Biochemist: The site on the probable GTP-binding protein EngB is mostly helical, with oily side chains interspersed among charged and polar ones. How can a nanobody cover the former without stranding the latter away from water?

The target sequence: MDITSAEFVKGVVGSDGILFDGVPQVAFIGRSNVGKSSVINSLVNRNKLVKVGKKPGKTTELNFFSINERQVYFVDLPGYGYAKLGPSQRESIEKLISWYLLYSEVKPKMVVLILDIKAGVTDFDQQTIAMLKEQGHSFVIVANKIDKLNQKERSLRMSEIRKEAGTEEVIAYSAKDKKGVEELLAAIS

The starting nanobody: EVQLVESGGGLVQAGGSLRLFCAASGFVFIWYFIAWLRQAPGKRREWVALINKARTATYADSVKDRFTISRDNAKNTVSLQMNSLKPEDTAIYFCARRDDGEYGLWGQGTQVTVSS

Predicted structure:
């Protein structure tokens, strides 16, 4: 698809009419610090769209962006895993993601799982993949930050990620260098 | 609030069986790998078994084919069925939650003693 407009719509924390208003959804998920916001912004060719749509650190939300005037929603899920989150905030994020993927009855057109190519498929990524497979969600993996590796390292890490994830649907990506954008756009079209 | 509680330890004769249980609370259970580890007197803690959300299990070579880890995601429990027990299996057994490759939450442990 060709993206001609992208606008933040709203953040939601659970059941909401936007989940079932008939517009297809492409969900974006990954650990904190994998560059998920940068991947989304590189797809829509905007520098700060996702940061404008997020409230850092205060609430856990699904952030909806209208693409091409409601042709599709990009749904930015909160980053899971790590960083210096307290147990309560970590649990809130885990509950919201699990709810969206397993219990909300939403059927995303595609789920885009972003990971850092150097870190590979972490424990939380493996559990996320298990949720996607159990529910029968279509998904693709974006191995981001390939610009931080040479060609030999990149080839090795990509092979390991495919093996660890149990899928060949893995896109080598650099939001910084705008590499992989056309391949990802084709996968979510 | 956030805790793991082991039970089911005890004294058993060599060749016997024992089933350990671990109850989890205060976190989203299906997000985590759960493991059993053990510590024999005078030795360092060693990994025994690990299970993911999809119930895929892995085992240390020393217990493979004798021990079975299982999980009930609806009840937030993990169990360890230990068969053909040997005196070398004598240890304190711990249930642990794996946080991104590290064990960040531990139970109190339960003693297993296998008499010869």
């Amino acid at each position: 698809m060709d993206i001609t407009s992208a606008e933040f719509v709203k953040g939601v924390v659970g059941s909401d009419g936007i989940l079932f208003d008939g517009v297809p959804q492409v969900a974006f998920i990954g650990r904190s610090n994998v560059g998920k916001s940068s991947v989304i912004n590189s797809l829509v060719n905007r520098n700060k769209l996702v940061k404008v749509g997020k409230k850092p650190g205060k609430t856990t939300e699904l952030n909806f962006f209208s693409i091409n005037e409601r042709q599709v929603y990009f749904v930015d899920l909160p980053g899971y895993g790590y960083a210096k989150l307290g147990p309560s905030q970590r649990e809130s994020i885990e509950k919201l993601i699990s709810w969206y993927l397993l219990y909300s009855e939403v059927k995303p057109k595609m789920v885009v799982l972003i990971l850092d190519i150097k870190a590979g498929v972490t424990d939380f990524d493996q559990q996320t993949i298990a949720m996607l497979k159990e529910q029968g969600h279509s998904f693709v993996i974006v191995a981001n930050k390939i610009d931080k590796l040479n060609q030999k390292e990149r080839s090795l890490r990509m092979s390991e990620i495919r093996k660890e994830a149990g899928t060949e649907e893995v896109i080598a990506y650099s939001a910084k260098d705008k590499k992989g954008v056309e391949e990802l756009l084709a996968a979510i079209s | 609030e956030v805790q793991l509680v082991e039970s089911g330890g005890g004294l058993v004769q060599a060749g016997g069986s024992l089933r350990l249980f671990c109850a989890a609370s205060g976190f989203v259970f299906i997000w985590y790998f759960i493991a059993w580890l053990r510590q024999a007197p005078g030795k360092r803690r060693e990994w025994v078994a690990l299970i993911n959300k999809a119930r895929t299990a892995t085992y240390a070579d020393s217990v493979k084919d004798r021990f079975t880890i299982s999980r009930d995601n609806a009840k937030n429990t993990v169990s360890l069925q230990m068969n053909s027990l040997k005196p070398e299996d004598t240890a304190i057994y711990f249930c642990a939650r794996r946080d991104d490759g590290e064990y960040g939450l531990w139970g109190q442990g339960t003693q297993v003693t296998v008499s010869s």

Structural biologist: We can compare variants with the best design so far, the parent sequence. All structures and verdicts here come from computation, with no affinity measured. Numbering is sequential along each chain. Mutations are in the nanobody, and the residues they contact belong to the target.

Biochemist: What do I30Q, F33Q and D100S do?

Structural biologist: Ile30 makes a backbone hydrogen bond to Gln127, Phe33 lies against Asp123, Gln126 and Gln127, and Asp100 pairs with target Arg31 and touches Phe124. Predicted binding is greatly reduced. No reliable pose emerges, but losing a ring and a salt bridge could both matter.

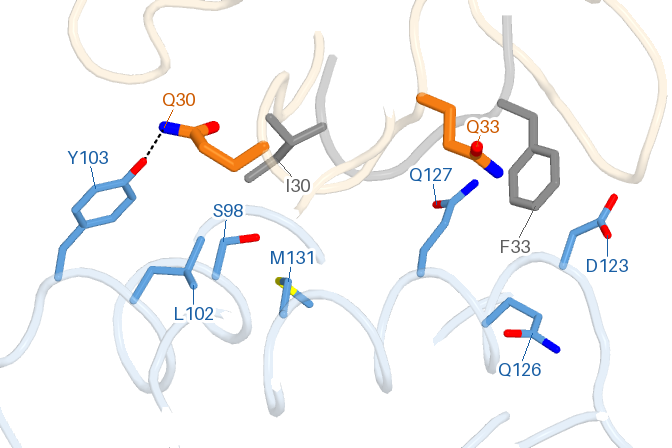
I30Q and F33Q near target Asp123, Gln126 and Gln127, with old side chains gray, new ones orange and target residues blue. The close-ups each come from a single predicted structure, whose polar contacts are dashed; the text goes by what most predictions agree on, which may be fewer bonds.

Biochemist: And V28Y, W31F and K53A?

Structural biologist: Val28 rests on Glu94 and Lys95, and Trp31 on Tyr80, Glu94, Ile97, Phe124 and Met131. Lys53 touches Ala130 and Met131, pairs with Glu134 and bonds through its backbone to Gln127. Predicted affinity is far lower. The placement is uncertain, though shrinking two well-connected side chains may leave gaps.

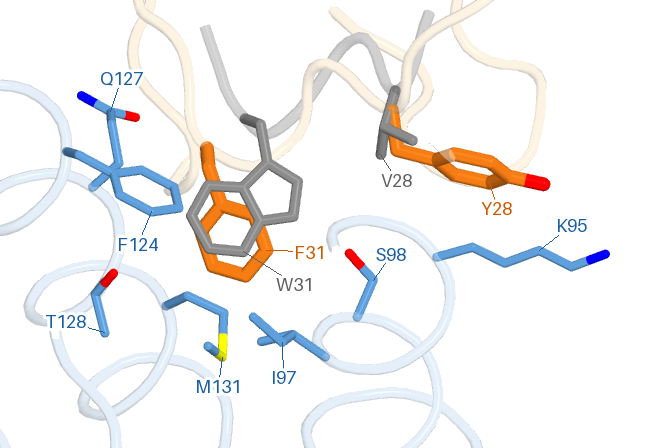
W31F and V28Y beside target Lys95, Ile97, Phe124 and Met131.

Biochemist: What about V28R, N52L and R98N?

Structural biologist: Val28 sits by Glu94 and Lys95, Asn52 grazes Gln127, and Arg98 forms a salt bridge with Asp123. This variant is far inferior by the score. It has no dependable pose, but asparagine lacks the charge for that bridge.

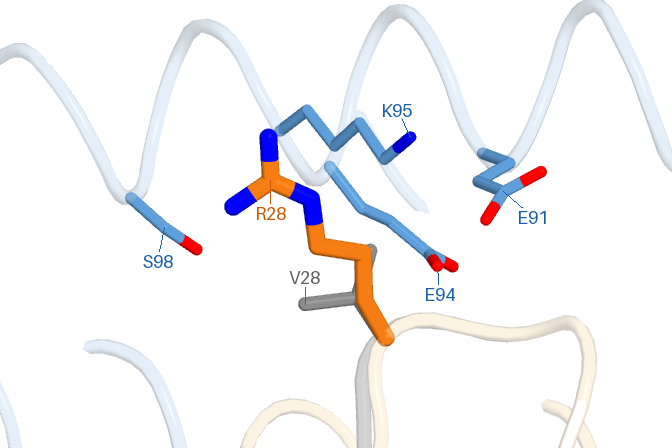
V28R, overlaid on the parent's pose, near target Glu91, Glu94 and Lys95.

Biochemist: How do I30L, R97Y and D100Y fare?

Structural biologist: Ile30 bonds to Gln127, Arg97 lies near the like-charged Arg90, and Asp100 pairs with target Arg31. The variant is predicted to bind much more weakly and cannot be placed reliably. Any relief of repulsion may be outweighed by losing the aspartate.

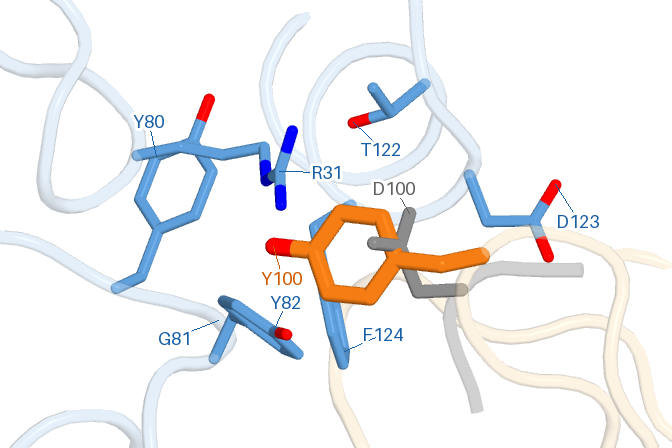
D100Y, overlaid on the parent's pose, near target Arg31, Thr122, Asp123 and Phe124.

Biochemist: What happens with V28I, Y32W and K53F?

Structural biologist: Val28 touches Glu94 and Lys95, and Lys53 pairs with Glu134. Tyr32 hydrogen-bonds to Glu94, leans on Phe124 and makes a backbone bond to Gln127. Predicted binding is improved, so this becomes the parent sequence. Ile28 also reaches Glu91, while Trp32 gives up Glu94. Phe53 covers Leu102, Ala130, Met131 and Glu134, keeping the backbone bond to Gln127. A ring may suit that largely nonpolar patch better than a charge, though no mutation is isolated.

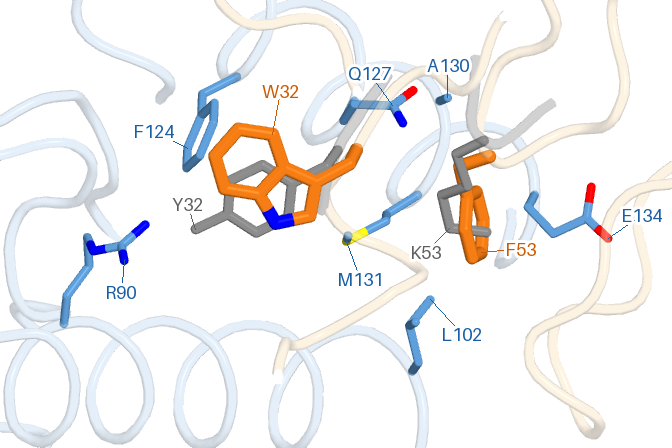
K53F and Y32W with target Leu102, Phe124, Ala130, Met131 and Glu134.

Biochemist: And I28V, W32Y and F53A?

Structural biologist: Ile28 touches Glu91, Glu94 and Lys95, Trp32 rests on Phe124, and Phe53 spans the Met131 patch. Predicted affinity is much lower. Val28 keeps those neighbours and Tyr32 regains Glu94, but Ala53 only brushes Gln127. Uncovering the patch is the likeliest cost.

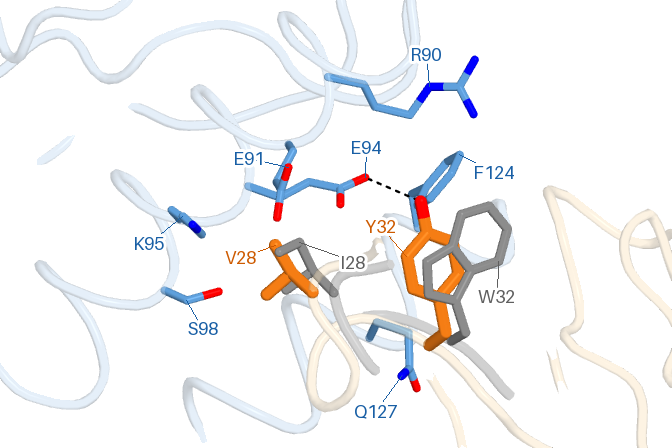
W32Y and I28V near target Glu91, Glu94, Lys95 and Phe124.

Biochemist: What of F27Y, W32I and R55L?

Structural biologist: Phe27 and Arg55 only skim Glu91 and Glu134, respectively, while Trp32 contacts Phe124 and Gln127. The variant is far inferior by the score. Its pose is unresolved, but isoleucine may replace a ring poorly beside Phe124.

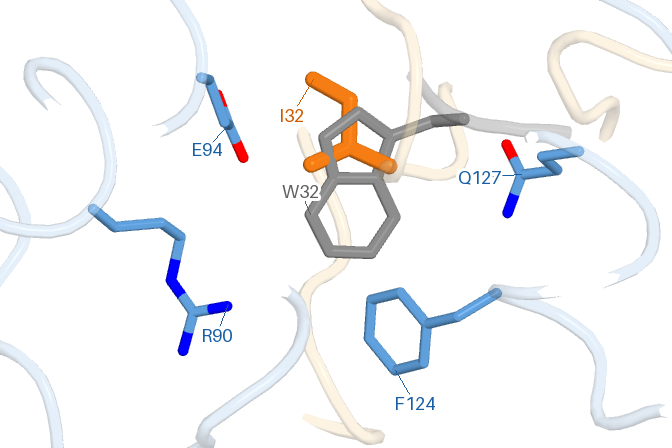
W32I near target Glu94, Phe124 and Gln127.

Biochemist: Suppose F27Y comes with I30F and F53M?

Structural biologist: Phe27 grazes Glu91, and Ile30 and Phe53 both touch Met131 in this parent. Predicted binding is sharply reduced. With no trustworthy pose, contacts cannot explain it, though a bulky ring and a flexible methionine might fit poorly there.

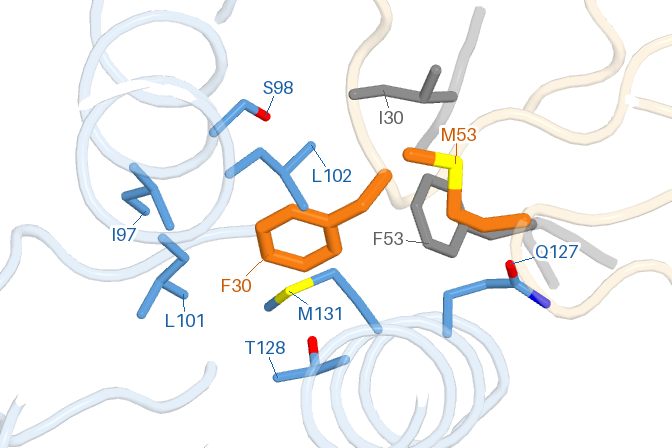
I30F and F53M around target Leu102, Gln127 and Met131.

Biochemist: What about I28V, W32Y and E102P?

Structural biologist: Ile28 lies along Glu91, Glu94 and Lys95, Trp32 meets Phe124, and the nanobody's Glu102 has no lasting contact. This variant is predicted to bind more tightly and becomes the parent sequence. Tyr32 recovers its Glu94 hydrogen bond, Ile30 shifts from Met131 to Tyr103, and Asp100 gains bonds to Thr122 and the Phe124 backbone. Pro102 also stays clear of the target, but might stiffen CDR3. The same two reversions fared poorly alongside Ala53, which suggests that Phe53, Pro102 or both matter.

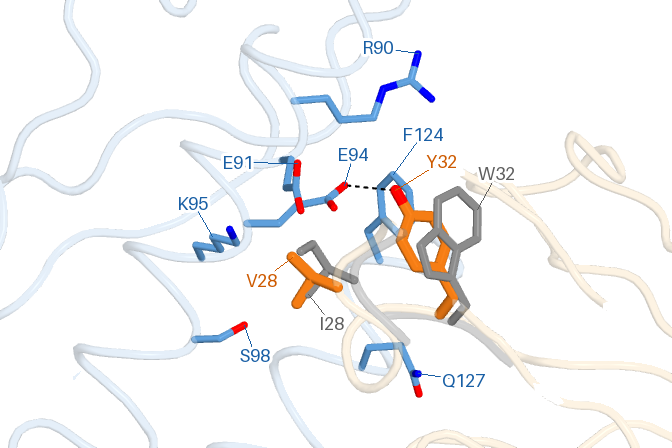
W32Y and I28V beside target Glu91, Glu94, Lys95 and Phe124.

Biochemist: How do N52T, F53Y and G101A compare?

Structural biologist: Asn52 brushes Gln127, Phe53 covers its patch, and Gly101 makes a backbone bond to Asp123. Predicted affinity is far lower. Tyr53 keeps Leu102, Met131 and Glu134 but loses Ala130 and the Gln127 bond, and neither Thr52 nor Ala101 holds a contact. The added hydroxyl and methyl groups may displace the loops.

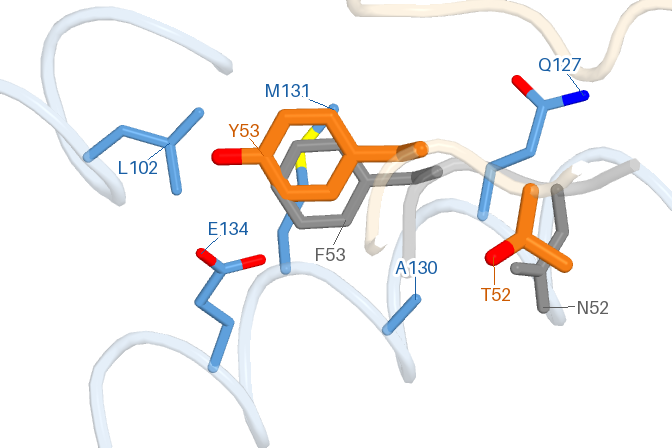
F53Y and N52T near target Leu102, Gln127, Ala130 and Met131.

Biochemist: And Y32N, N52M and R98K?

Structural biologist: Tyr32 links Glu94, Phe124 and Gln127, Asn52 is peripheral, and Arg98 pairs with Asp123. The variant is predicted to bind far more weakly, without a credible pose. Lysine preserves the charge, so the lost ring or arginine's particular geometry may matter.

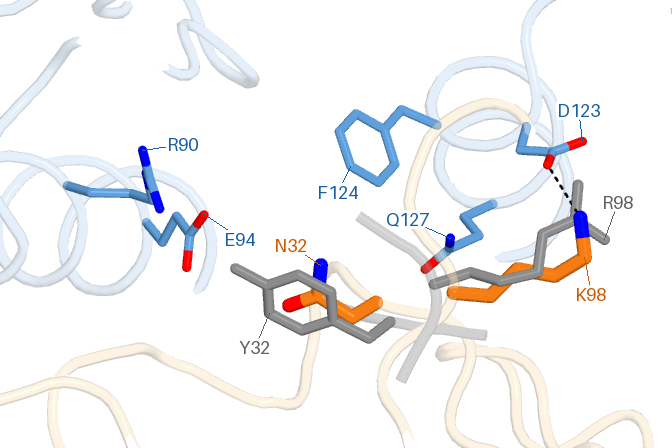
Y32N and R98K near target Glu94, Asp123 and Phe124.

Biochemist: What do V28P, W31M and F53A do?

Structural biologist: Val28 sits on the Glu94 helix, Trp31 nestles among Tyr80, Ile97 and Phe124, and Phe53 covers Met131. Predicted binding is greatly reduced. The arrangement is uncertain, but two rings are gone and proline could distort CDR1.

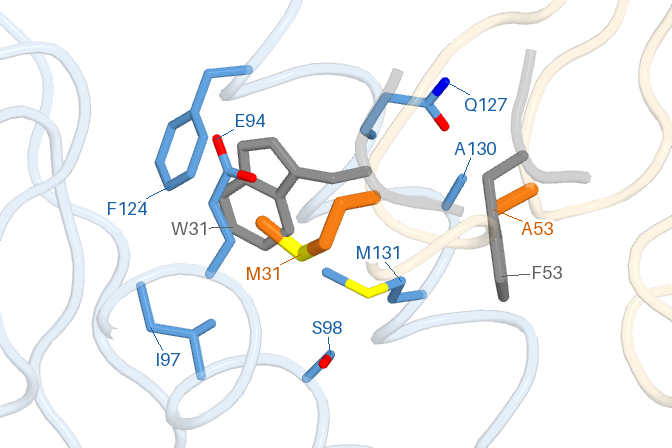
W31M and F53A near target Ile97, Phe124, Ala130 and Met131.

Biochemist: And W31F, F33L and F53A?

Structural biologist: Trp31 and Phe53 occupy those same patches, and Phe33 lies over Asp123, Gln126 and Gln127. Predicted affinity is lower. Phe31 retains tryptophan's neighbours, Leu33 loses Gln126, and Ala53 keeps only the backbone bond to Gln127. Smaller side chains probably bury less surface.

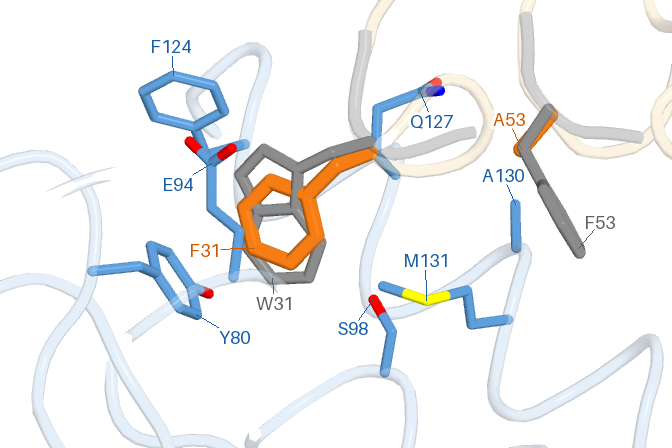
W31F and F53A beside target Tyr80, Phe124, Gln127 and Met131.

Biochemist: What about Y32S, F53I and D100H?

Structural biologist: Tyr32 bonds to Glu94 and Phe53 covers Met131. Asp100 engages target Arg31, Thr122 and the backbone of Asp123 and Phe124. The variant is far inferior by the score. No firm pose emerges, but histidine is unlikely to reproduce that carboxylate network, and two flat packing surfaces are removed.

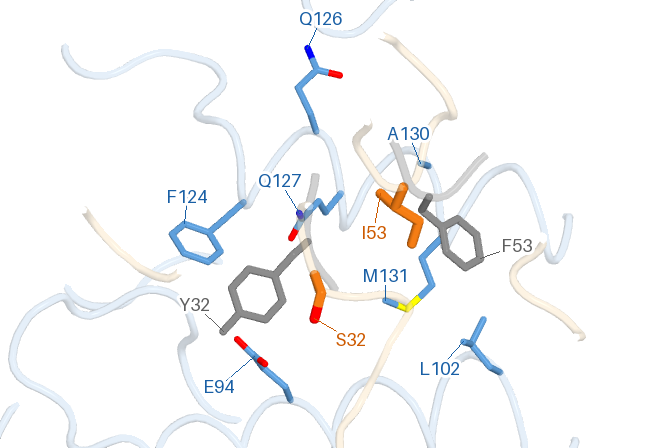
F53I and Y32S near target Glu94, Leu102, Phe124 and Met131.

Biochemist: How do I30V, F53L and D99E fare?

Structural biologist: Ile30 touches Tyr103, Phe53 stretches from Leu102 to Glu134, and Asp99 pairs with Arg90. Predicted affinity is much lower. Glu99 keeps the salt bridge, but Val30 loses Tyr103, and Leu53 touches Gln127, Ala130 and Met131 while missing Leu102 and Glu134. Reach seems to matter as well as hydrophobicity.

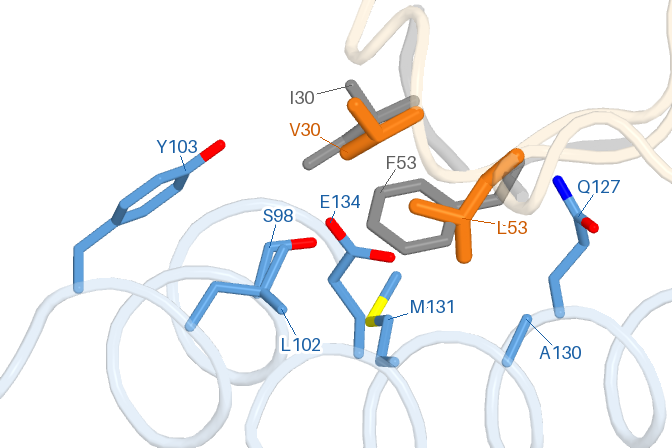
F53L and I30V near target Leu102, Tyr103, Ala130 and Met131.

Biochemist: And W31D, F33G and D99V?

Structural biologist: Trp31 sits against Ile97 and Phe124, Phe33 against Gln126 and Gln127, and Asp99 pairs with Arg90. Predicted binding is greatly reduced, and the pose is undetermined. Putting a charge in a largely oily pocket while removing two rings and a salt bridge is probably costly.

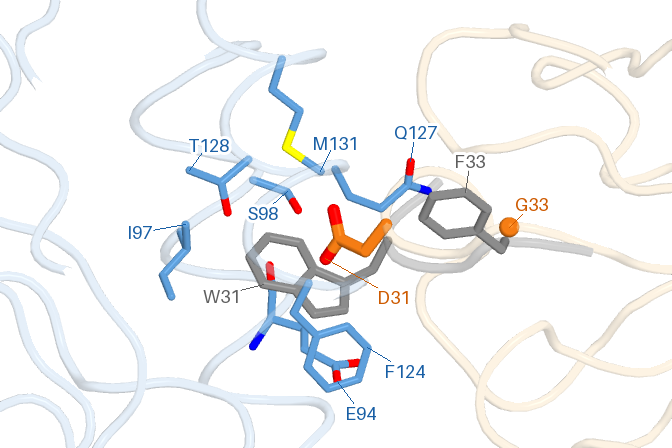
W31D and F33G, overlaid on the parent's pose, near target Ile97, Phe124, Gln127 and Met131.

Biochemist: Which design is best overall?

Structural biologist: The one carrying just K53F and E102P relative to the start. It is far superior to the start by the score, though its predicted interface is only moderately confident.

Its sequence: EVQLVESGGGLVQAGGSLRLFCAASGFVFIWYFIAWLRQAPGKRREWVALINFARTATYADSVKDRFTISRDNAKNTVSLQMNSLKPEDTAIYFCARRDDGPYGLWGQGTQVTVSS

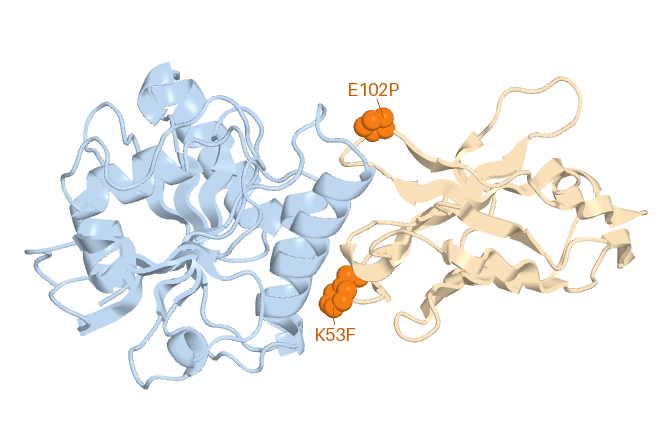
The final complex, with the target pale blue, the nanobody pale orange and the side chains changed by K53F and E102P as orange spheres.

Biochemist: So what does this target want?

Structural biologist: The predictions favor an aromatic core on the nanobody: Trp31 among Tyr80, Ile97 and Phe124; Tyr32 against Phe124 with its hydroxyl at Glu94; Phe33 over Gln126 and Gln127; and Phe53 across Leu102, Ala130 and Met131. Val28 and Ile30 add compact packing, and the backbones at 30, 32 and 53 bond to Gln127.

Around that core they favor complementary charges: Arg55 with Glu134, Arg98 with Asp123, Asp99 with Arg90, and Asp100 with target Arg31. In CDR3, Gly101 bonds to Asp123, and Pro102 may help indirectly. Because mutations came in groups, each preference is an inference, but the predictions argue against shrinking the rings, putting a charge at nanobody position 31, or removing the CDR3 salt bridges.